# Changes to a minibinder against ThiS

Our target is the thiamine biosynthesis protein ThiS, from Bacteroidota.

Target sequence: MDITVNSKKRSFENAKTVKEILNELNIKSENGIAVAVNKSVITKSDWDDFELKENDSMLLIQATQGG

Starting minibinder: NNEERKLRVVKAEYDEENYILYVELNDGRKMRFEFEKDDEYLTYSILVGGEVQRGPRILEEDLKSEDGRAEAAVKLLLFLMIYQ

In silico complex, binder last:
């Protein structure tokens, strides 16, 4: 599956959900992180269940401290 | 189902005289981001526990297009969610 993360194309073989994609990006803490897909905010409670599609656009904002 | 409850930016308009981005969300909320300008960049800041937290730097040029305004609005919304 090919998507855009912060305007950069990325390929994910098995990851589909927001949570799985964050794991593939080596993001170890959920603290200080916010995510949007196709200009929709995806809250942490939906990260396990929200599945991305081919060519979706993800925006990821991360605080400098604590993850 | 999930799309019905997701917050989305539906409109973003830029006041270049006052450096303000007006944002409307799909649930009817309206937000206002007043920037500090430094050369070609715009910065929005908030106070969290008495400390200034600066959001992402936004190129003013990017606010000339609808897509650029929408992307900036999403970045600012995400920034607020980190500290709220």

Every structure and outcome here is computed, and none comes from a measurement of binding.

## M81I

We begin with M81I, which is predicted to improve binding. Met81, in the binder's second helix, rests against the target's Val41. Isoleucine keeps that contact and also reaches the target's Ala34, so its compact, branched shape probably suits this nonpolar surface better. This variant becomes our working design.

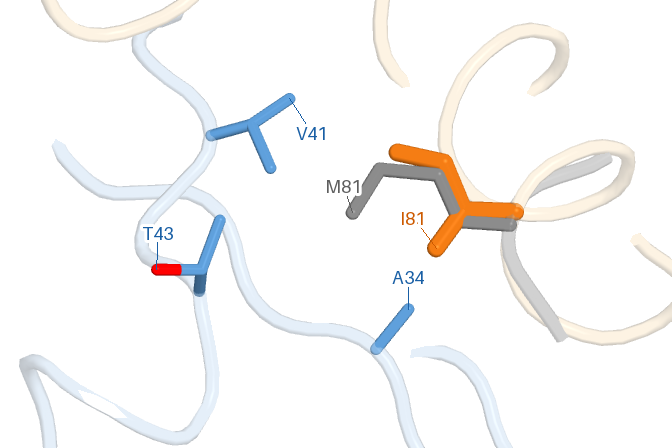
M81I beside target Ala34, Val41 and Thr43, with the old side chain gray, the new one orange and target residues blue. Each close-up shows one of several predicted models, with close polar atoms joined by dashes; the text goes by what most predictions agree on, which may be fewer bonds.

## Q53S/L78M

With Q53S/L78M, the modelled interface deteriorates. The binder's Gln53, on a strand, has no lasting target contact, but its Leu78, in the second helix, nestles among the target's Ala34, Val35, Ala36, Val41, Leu59 and Ile61. The variant cannot be placed reliably on the target. We might suspect the flexible methionine, though the two changes aren't separated. We keep neither.

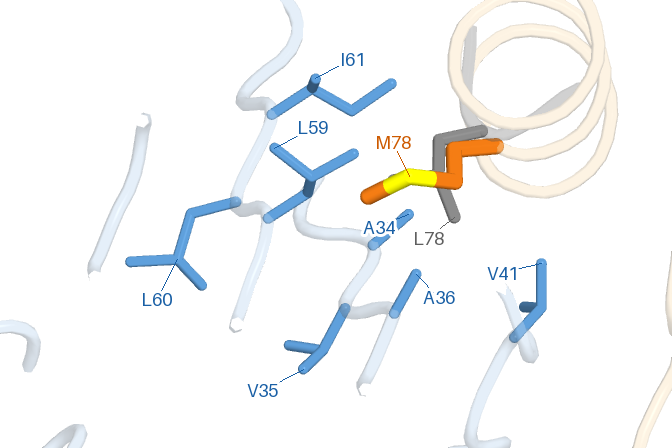
L78M among target Ala34, Val35, Ala36, Val41, Leu59, Leu60 and Ile61.

## L78V

L78V is predicted to impair binding severely, and the binder's position becomes uncertain. Valine is nonpolar too, but it is shorter and branches close to the backbone. It probably cannot fill the space that leucine occupies, so Leu78 stays.

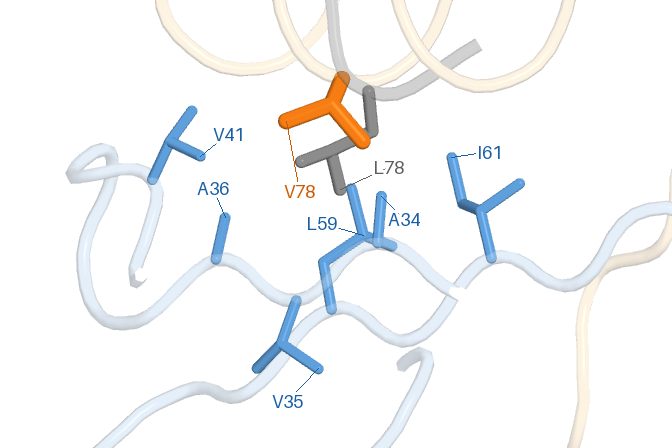
L78V with target Ala34, Val35, Ala36, Val41, Leu59 and Ile61.

## E71P

E71P is predicted to be strongly deleterious. The binder's Glu71 only grazes the target's Ser7 and Leu59, yet with proline no dependable complex emerges. Proline lacks the backbone hydrogen that helical bonding needs, so it may distort the second helix. We retain glutamate.

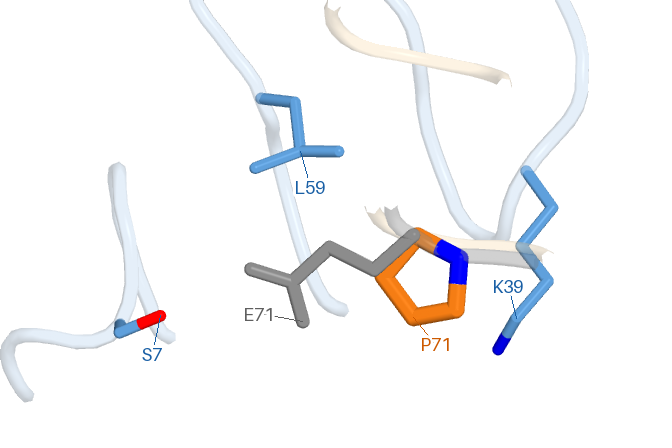
E71P, laid onto the earlier design's pose, near target Ser7, Lys39 and Leu59.

## L77F

Next comes L77F, which is predicted to impair binding. Leu77, also in the binder's second helix, leans on the target's Val41. With phenylalanine the binding arrangement is unclear, perhaps because a rigid ring fits this spot less well than leucine. The working design is unchanged.

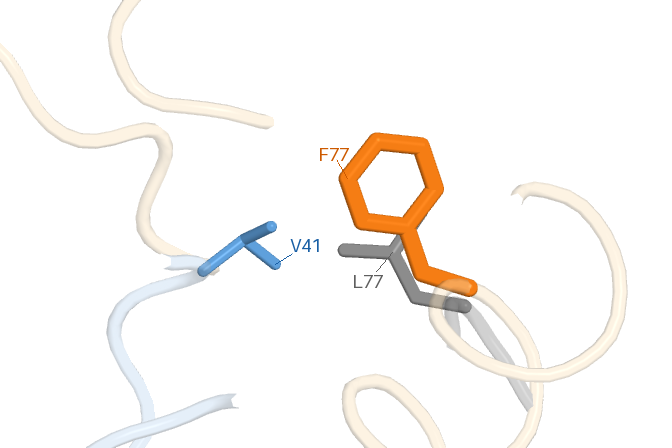
L77F next to target Val41.

## Q53Y/L78V

Under Q53Y/L78V, the modelled interface deteriorates sharply, leaving no trustworthy placement. Valine alone at binder position 78 already has a similar effect, so losing leucine's fit could explain this. Tyrosine at position 53, where glutamine has no steady target contact, offers no rescue. Both changes are dropped.

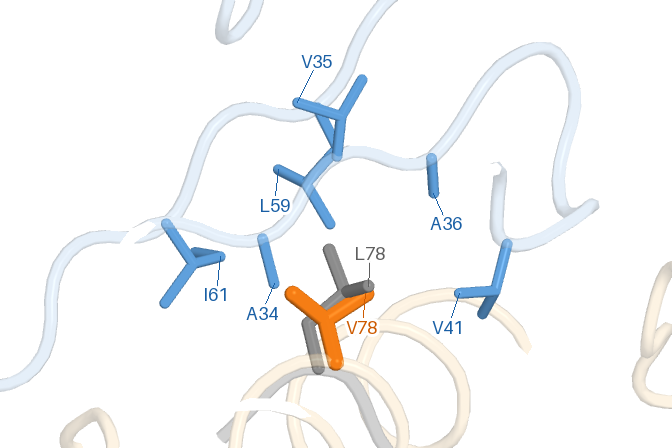
L78V facing target Ala34, Val35, Ala36, Val41, Leu59 and Ile61.

## E3D/L77F

E3D/L77F is predicted to be highly deleterious, and the binder's placement is again in doubt. Its Glu3 sits in a loop without a regular target partner, while Leu77 meets the target's Val41. The setback exceeds that of L77F alone, so aspartate may add a cost, but the contacts don't show why. We leave both behind.

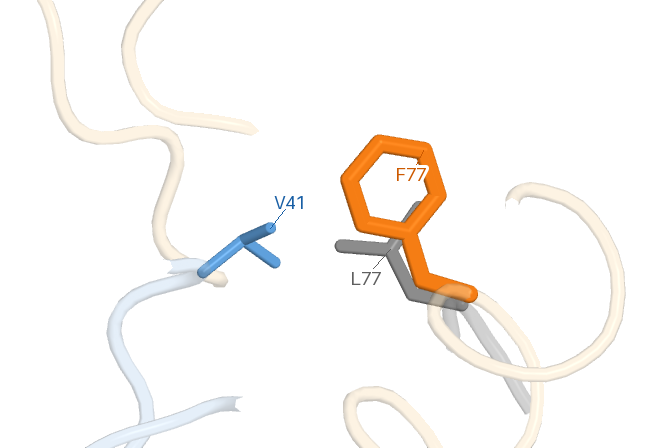
L77F beside target Val41.

## R8N/L78M

R8N/L78M is predicted to impair binding greatly, with no reliable complex to inspect. The binder's Arg8 lies in a loop against the target's Ser40, which the shorter asparagine may not reach. Both variants with Met78 fare poorly, hinting at a poor fit, though methionine is never tried alone there. Neither change is kept.

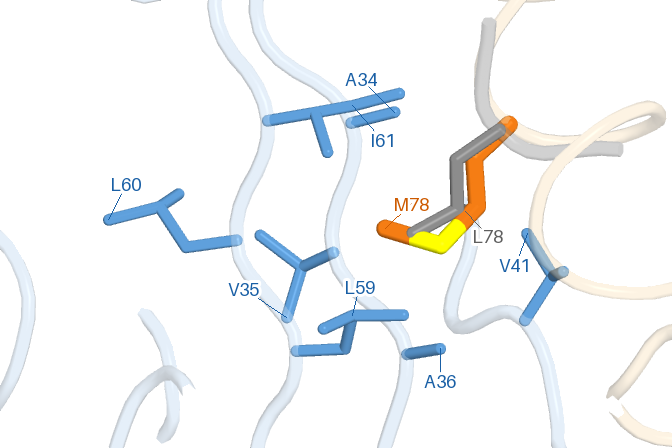
L78M surrounded by target Ala34, Val35, Ala36, Val41, Leu59, Leu60 and Ile61.

## L78F

With L78F, the modelled interface deteriorates badly, and where the binder sits is unresolved. Notice that a larger side chain at binder position 78 fails just as the smaller valine does. The target's patch around Ala36, Val41 and Leu59 seems to select for shape as well as nonpolar character. Leucine remains.

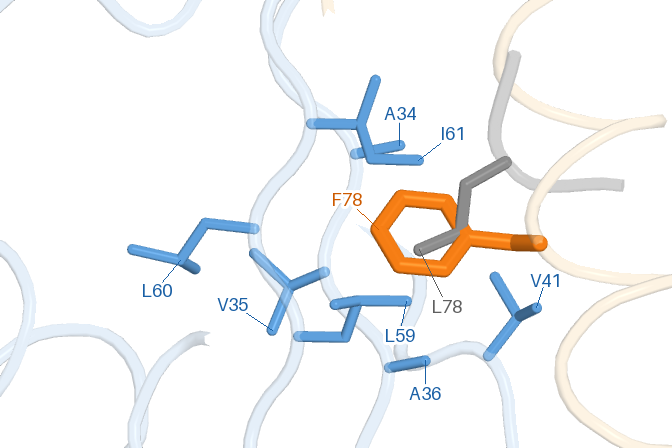
L78F against target Ala34, Val35, Ala36, Val41, Leu59, Leu60 and Ile61.

## L7V

L7V is predicted to be neutral. The binder's Leu7, in a loop, touches the target's Val41 and forms a hydrogen bond with it, backbone to backbone. Valine preserves both interactions, which makes sense, since that bond doesn't involve the side chain. With no clear gain, we keep leucine.

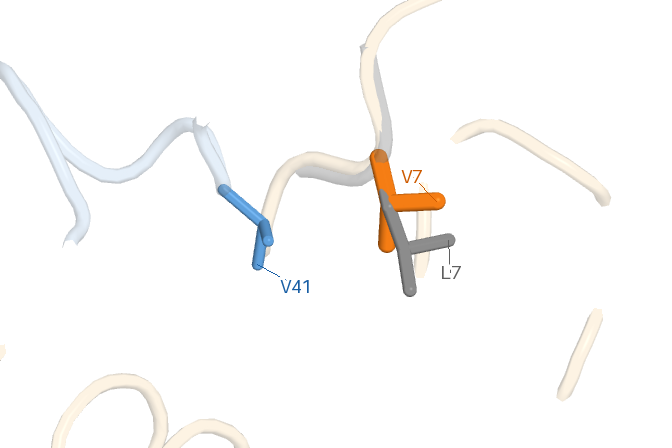
L7V alongside target Val41.

## L78A/I81F

The pair L78A/I81F is predicted to be deleterious. Of leucine's target partners, Ala78 retains only Ile61. Phe81 holds on to the target's Val41 but trades Ala34 for Thr43.

Other contacts shift too. The binder's Leu7 loses its packing with the target's Val41, and its Ile82 loses the target's Ile61 and Gln62. New hydrogen bonds join the binder's Glu51, Val52 and Arg54 to the target's Gln65, Gly66 and Thr64, respectively, the latter two through the backbone. These apparently don't repay the lost packing, and we can't divide the blame between the changes. We discard both.

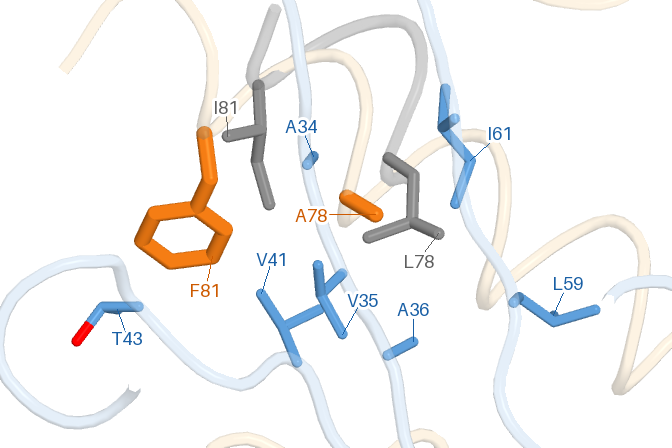
L78A/I81F with target Ala34, Val35, Ala36, Val41, Thr43, Leu59 and Ile61.

## V74M

V74M is predicted to improve binding substantially. Val74, in the binder's second helix, touches the target's Lys39 and Leu59. Methionine keeps these and extends to Ala36, Ser40 and Val41, although the binder's Ala70 loses touch with Lys39. The long, flexible side chain probably fills space that valine leaves empty. Met74 joins Ile81 in the working design.

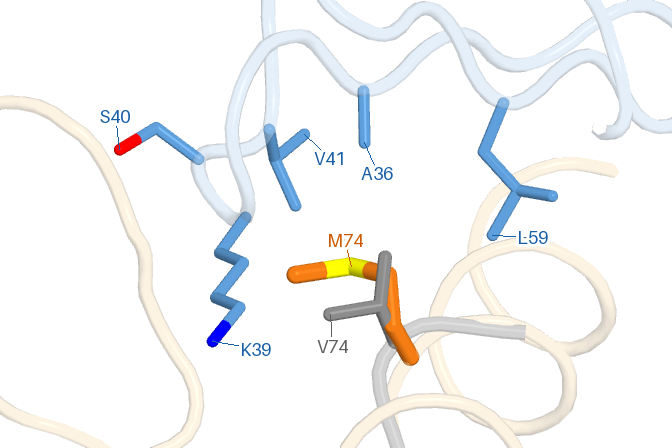
V74M amid target Ala36, Lys39, Ser40, Val41 and Leu59.

## Y83W

Y83W is predicted to leave binding about the same. Near the binder's C-terminus, Tyr83 brushes the target's Ala63. Tryptophan makes fuller contact, but the binder's Ile82 loses its own contact with that alanine. The gain and loss may cancel, and we stay with tyrosine.

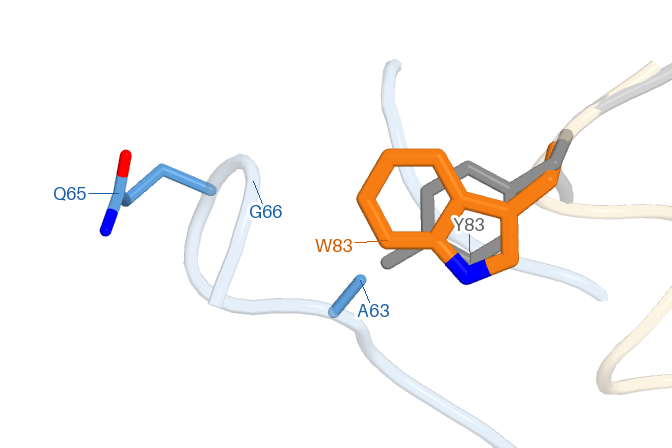
Y83W near target Ala63, Gln65 and Gly66.

## R8W/K75L

R8W/K75L is predicted to impair binding heavily. In the working design, the binder's Arg8 meets the target's Ser40, and its helical Lys75 lies along the target's Leu59. The variant gives no credible arrangement. Each change swaps a long, positively charged side chain for a hydrophobic one, and we can't tell whether shape or charge matters, or at which position. Neither goes forward.

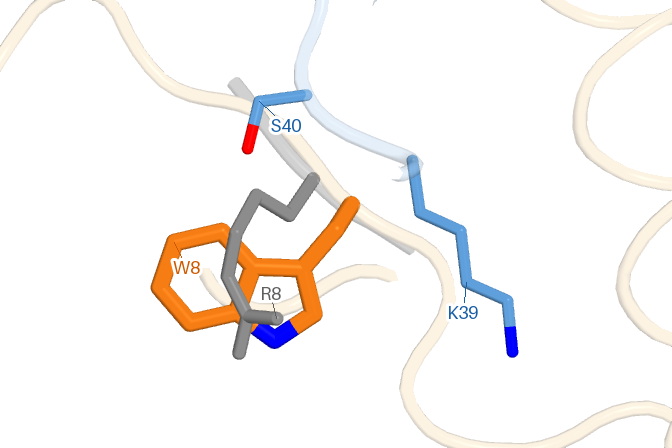
R8W beside target Lys39 and Ser40.

## L77M

With L77M, the modelled interface deteriorates markedly. Where the binder's Leu77 sits firmly against the target's Val41, methionine only skims it. Taken with phenylalanine, this suggests that leucine's particular shape matters here, perhaps also for supporting the binder's own helix. We keep Leu77.

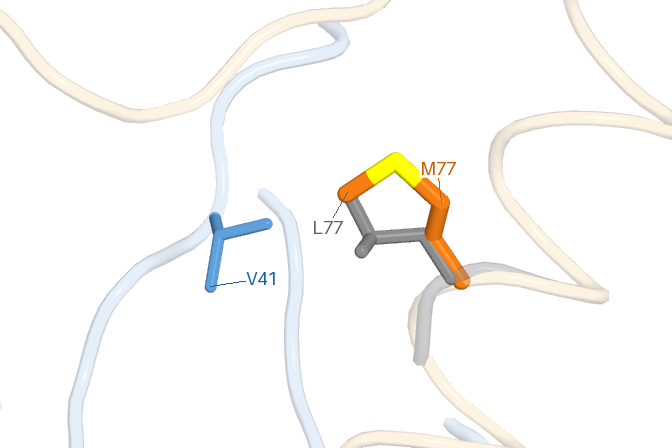
L77M near target Val41.

## M31H/L47R

M31H/L47R is predicted to be beneficial. These positions lie on the binder's third and fourth strands, and neither makes steady contact with the target before or after. Both become more polar, which might affect the binder's fold or surface, but the contacts don't explain the gain, and we can't credit either change alone. Both enter the working design.

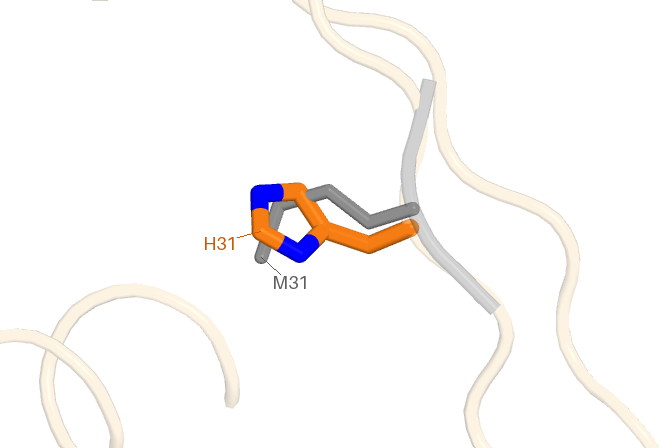
M31H, with no target residue close enough to be drawn.

## E34P

E34P is predicted to be neutral. At this position on the binder's third strand, neither glutamate nor proline engages the target. Proline appears tolerated here, unlike at helical position 71, but brings no advantage, so Glu34 stays.

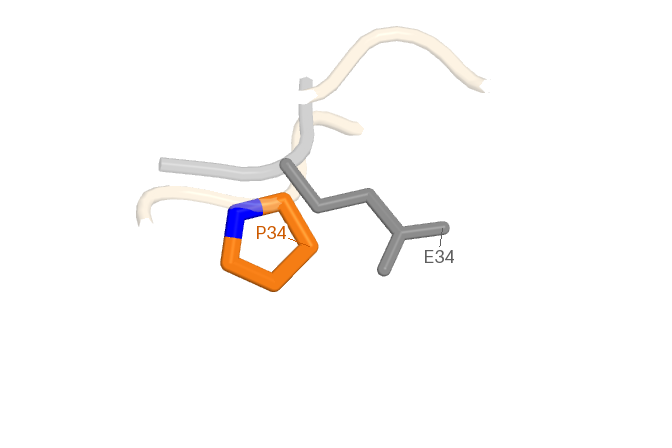
E34P, with no target residue near enough to show.

## D67S

With D67S, the modelled interface is about as good as before. Asp67, in the binder's second helix, forms a salt bridge with the target's Lys39 in the starting design, but by now hardly reaches it. Serine has no lasting target contact, so there seems to be little to lose. We retain aspartate.

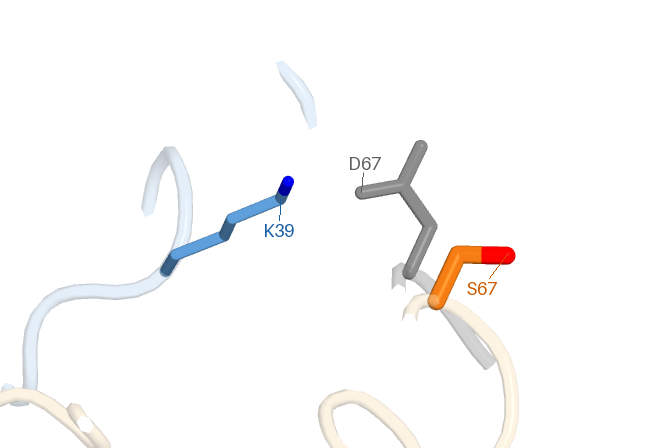
D67S near target Lys39.

## The resulting design

The best design overall carries M31H/L47R/V74M/M81I. It is predicted to bind far better than the starting design, and its interface is modelled with confidence.

Final sequence: NNEERKLRVVKAEYDEENYILYVELNDGRKHRFEFEKDDEYLTYSIRVGGEVQRGPRILEEDLKSEDGRAEAAMKLLLFLIIYQ

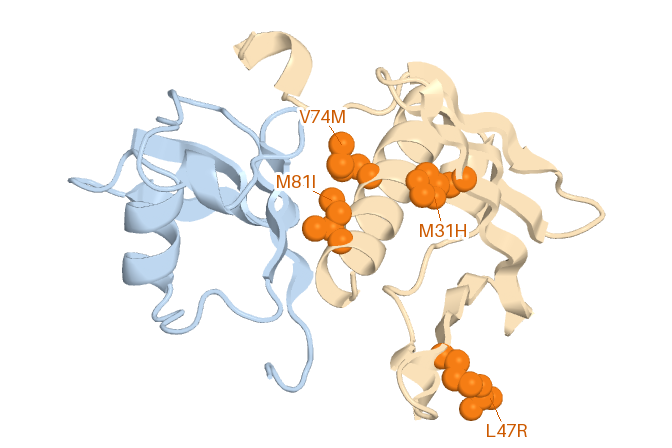
The whole final complex, with the target pale blue, the binder pale orange and side chains that differ from the start as orange spheres.

## What ThiS wants from a binder

The predictions favor a helix whose nonpolar side chains closely fit the target's Ala34, Val35, Ala36, Val41, Leu59 and Ile61. On the binder, that means leucine at positions 77 and 78, a long, flexible methionine at 74 and a branched isoleucine at 81. The binder's Ile82 extends this face toward the target's Gly32, Ile33, Gln62 and Ala63, while its Lys75 lies along the target's Leu59.

A binder loop supplies the other anchor. Its Lys6 forms a salt bridge with the target's Asp46 and touches Ser40, Ile42 and Phe50, though no variant tests it. Binder position 7 bonds through its backbone to the target's Val41 and accepts leucine or valine. The binder's Arg8 and Lys75 are safest retained, although they are changed only in pairs.

The predictions argue against proline at binder position 71, and against replacing Leu77 or Leu78, even with other hydrophobic residues. They also favor His31 and Arg47 together, away from the interface, for reasons the contacts leave open.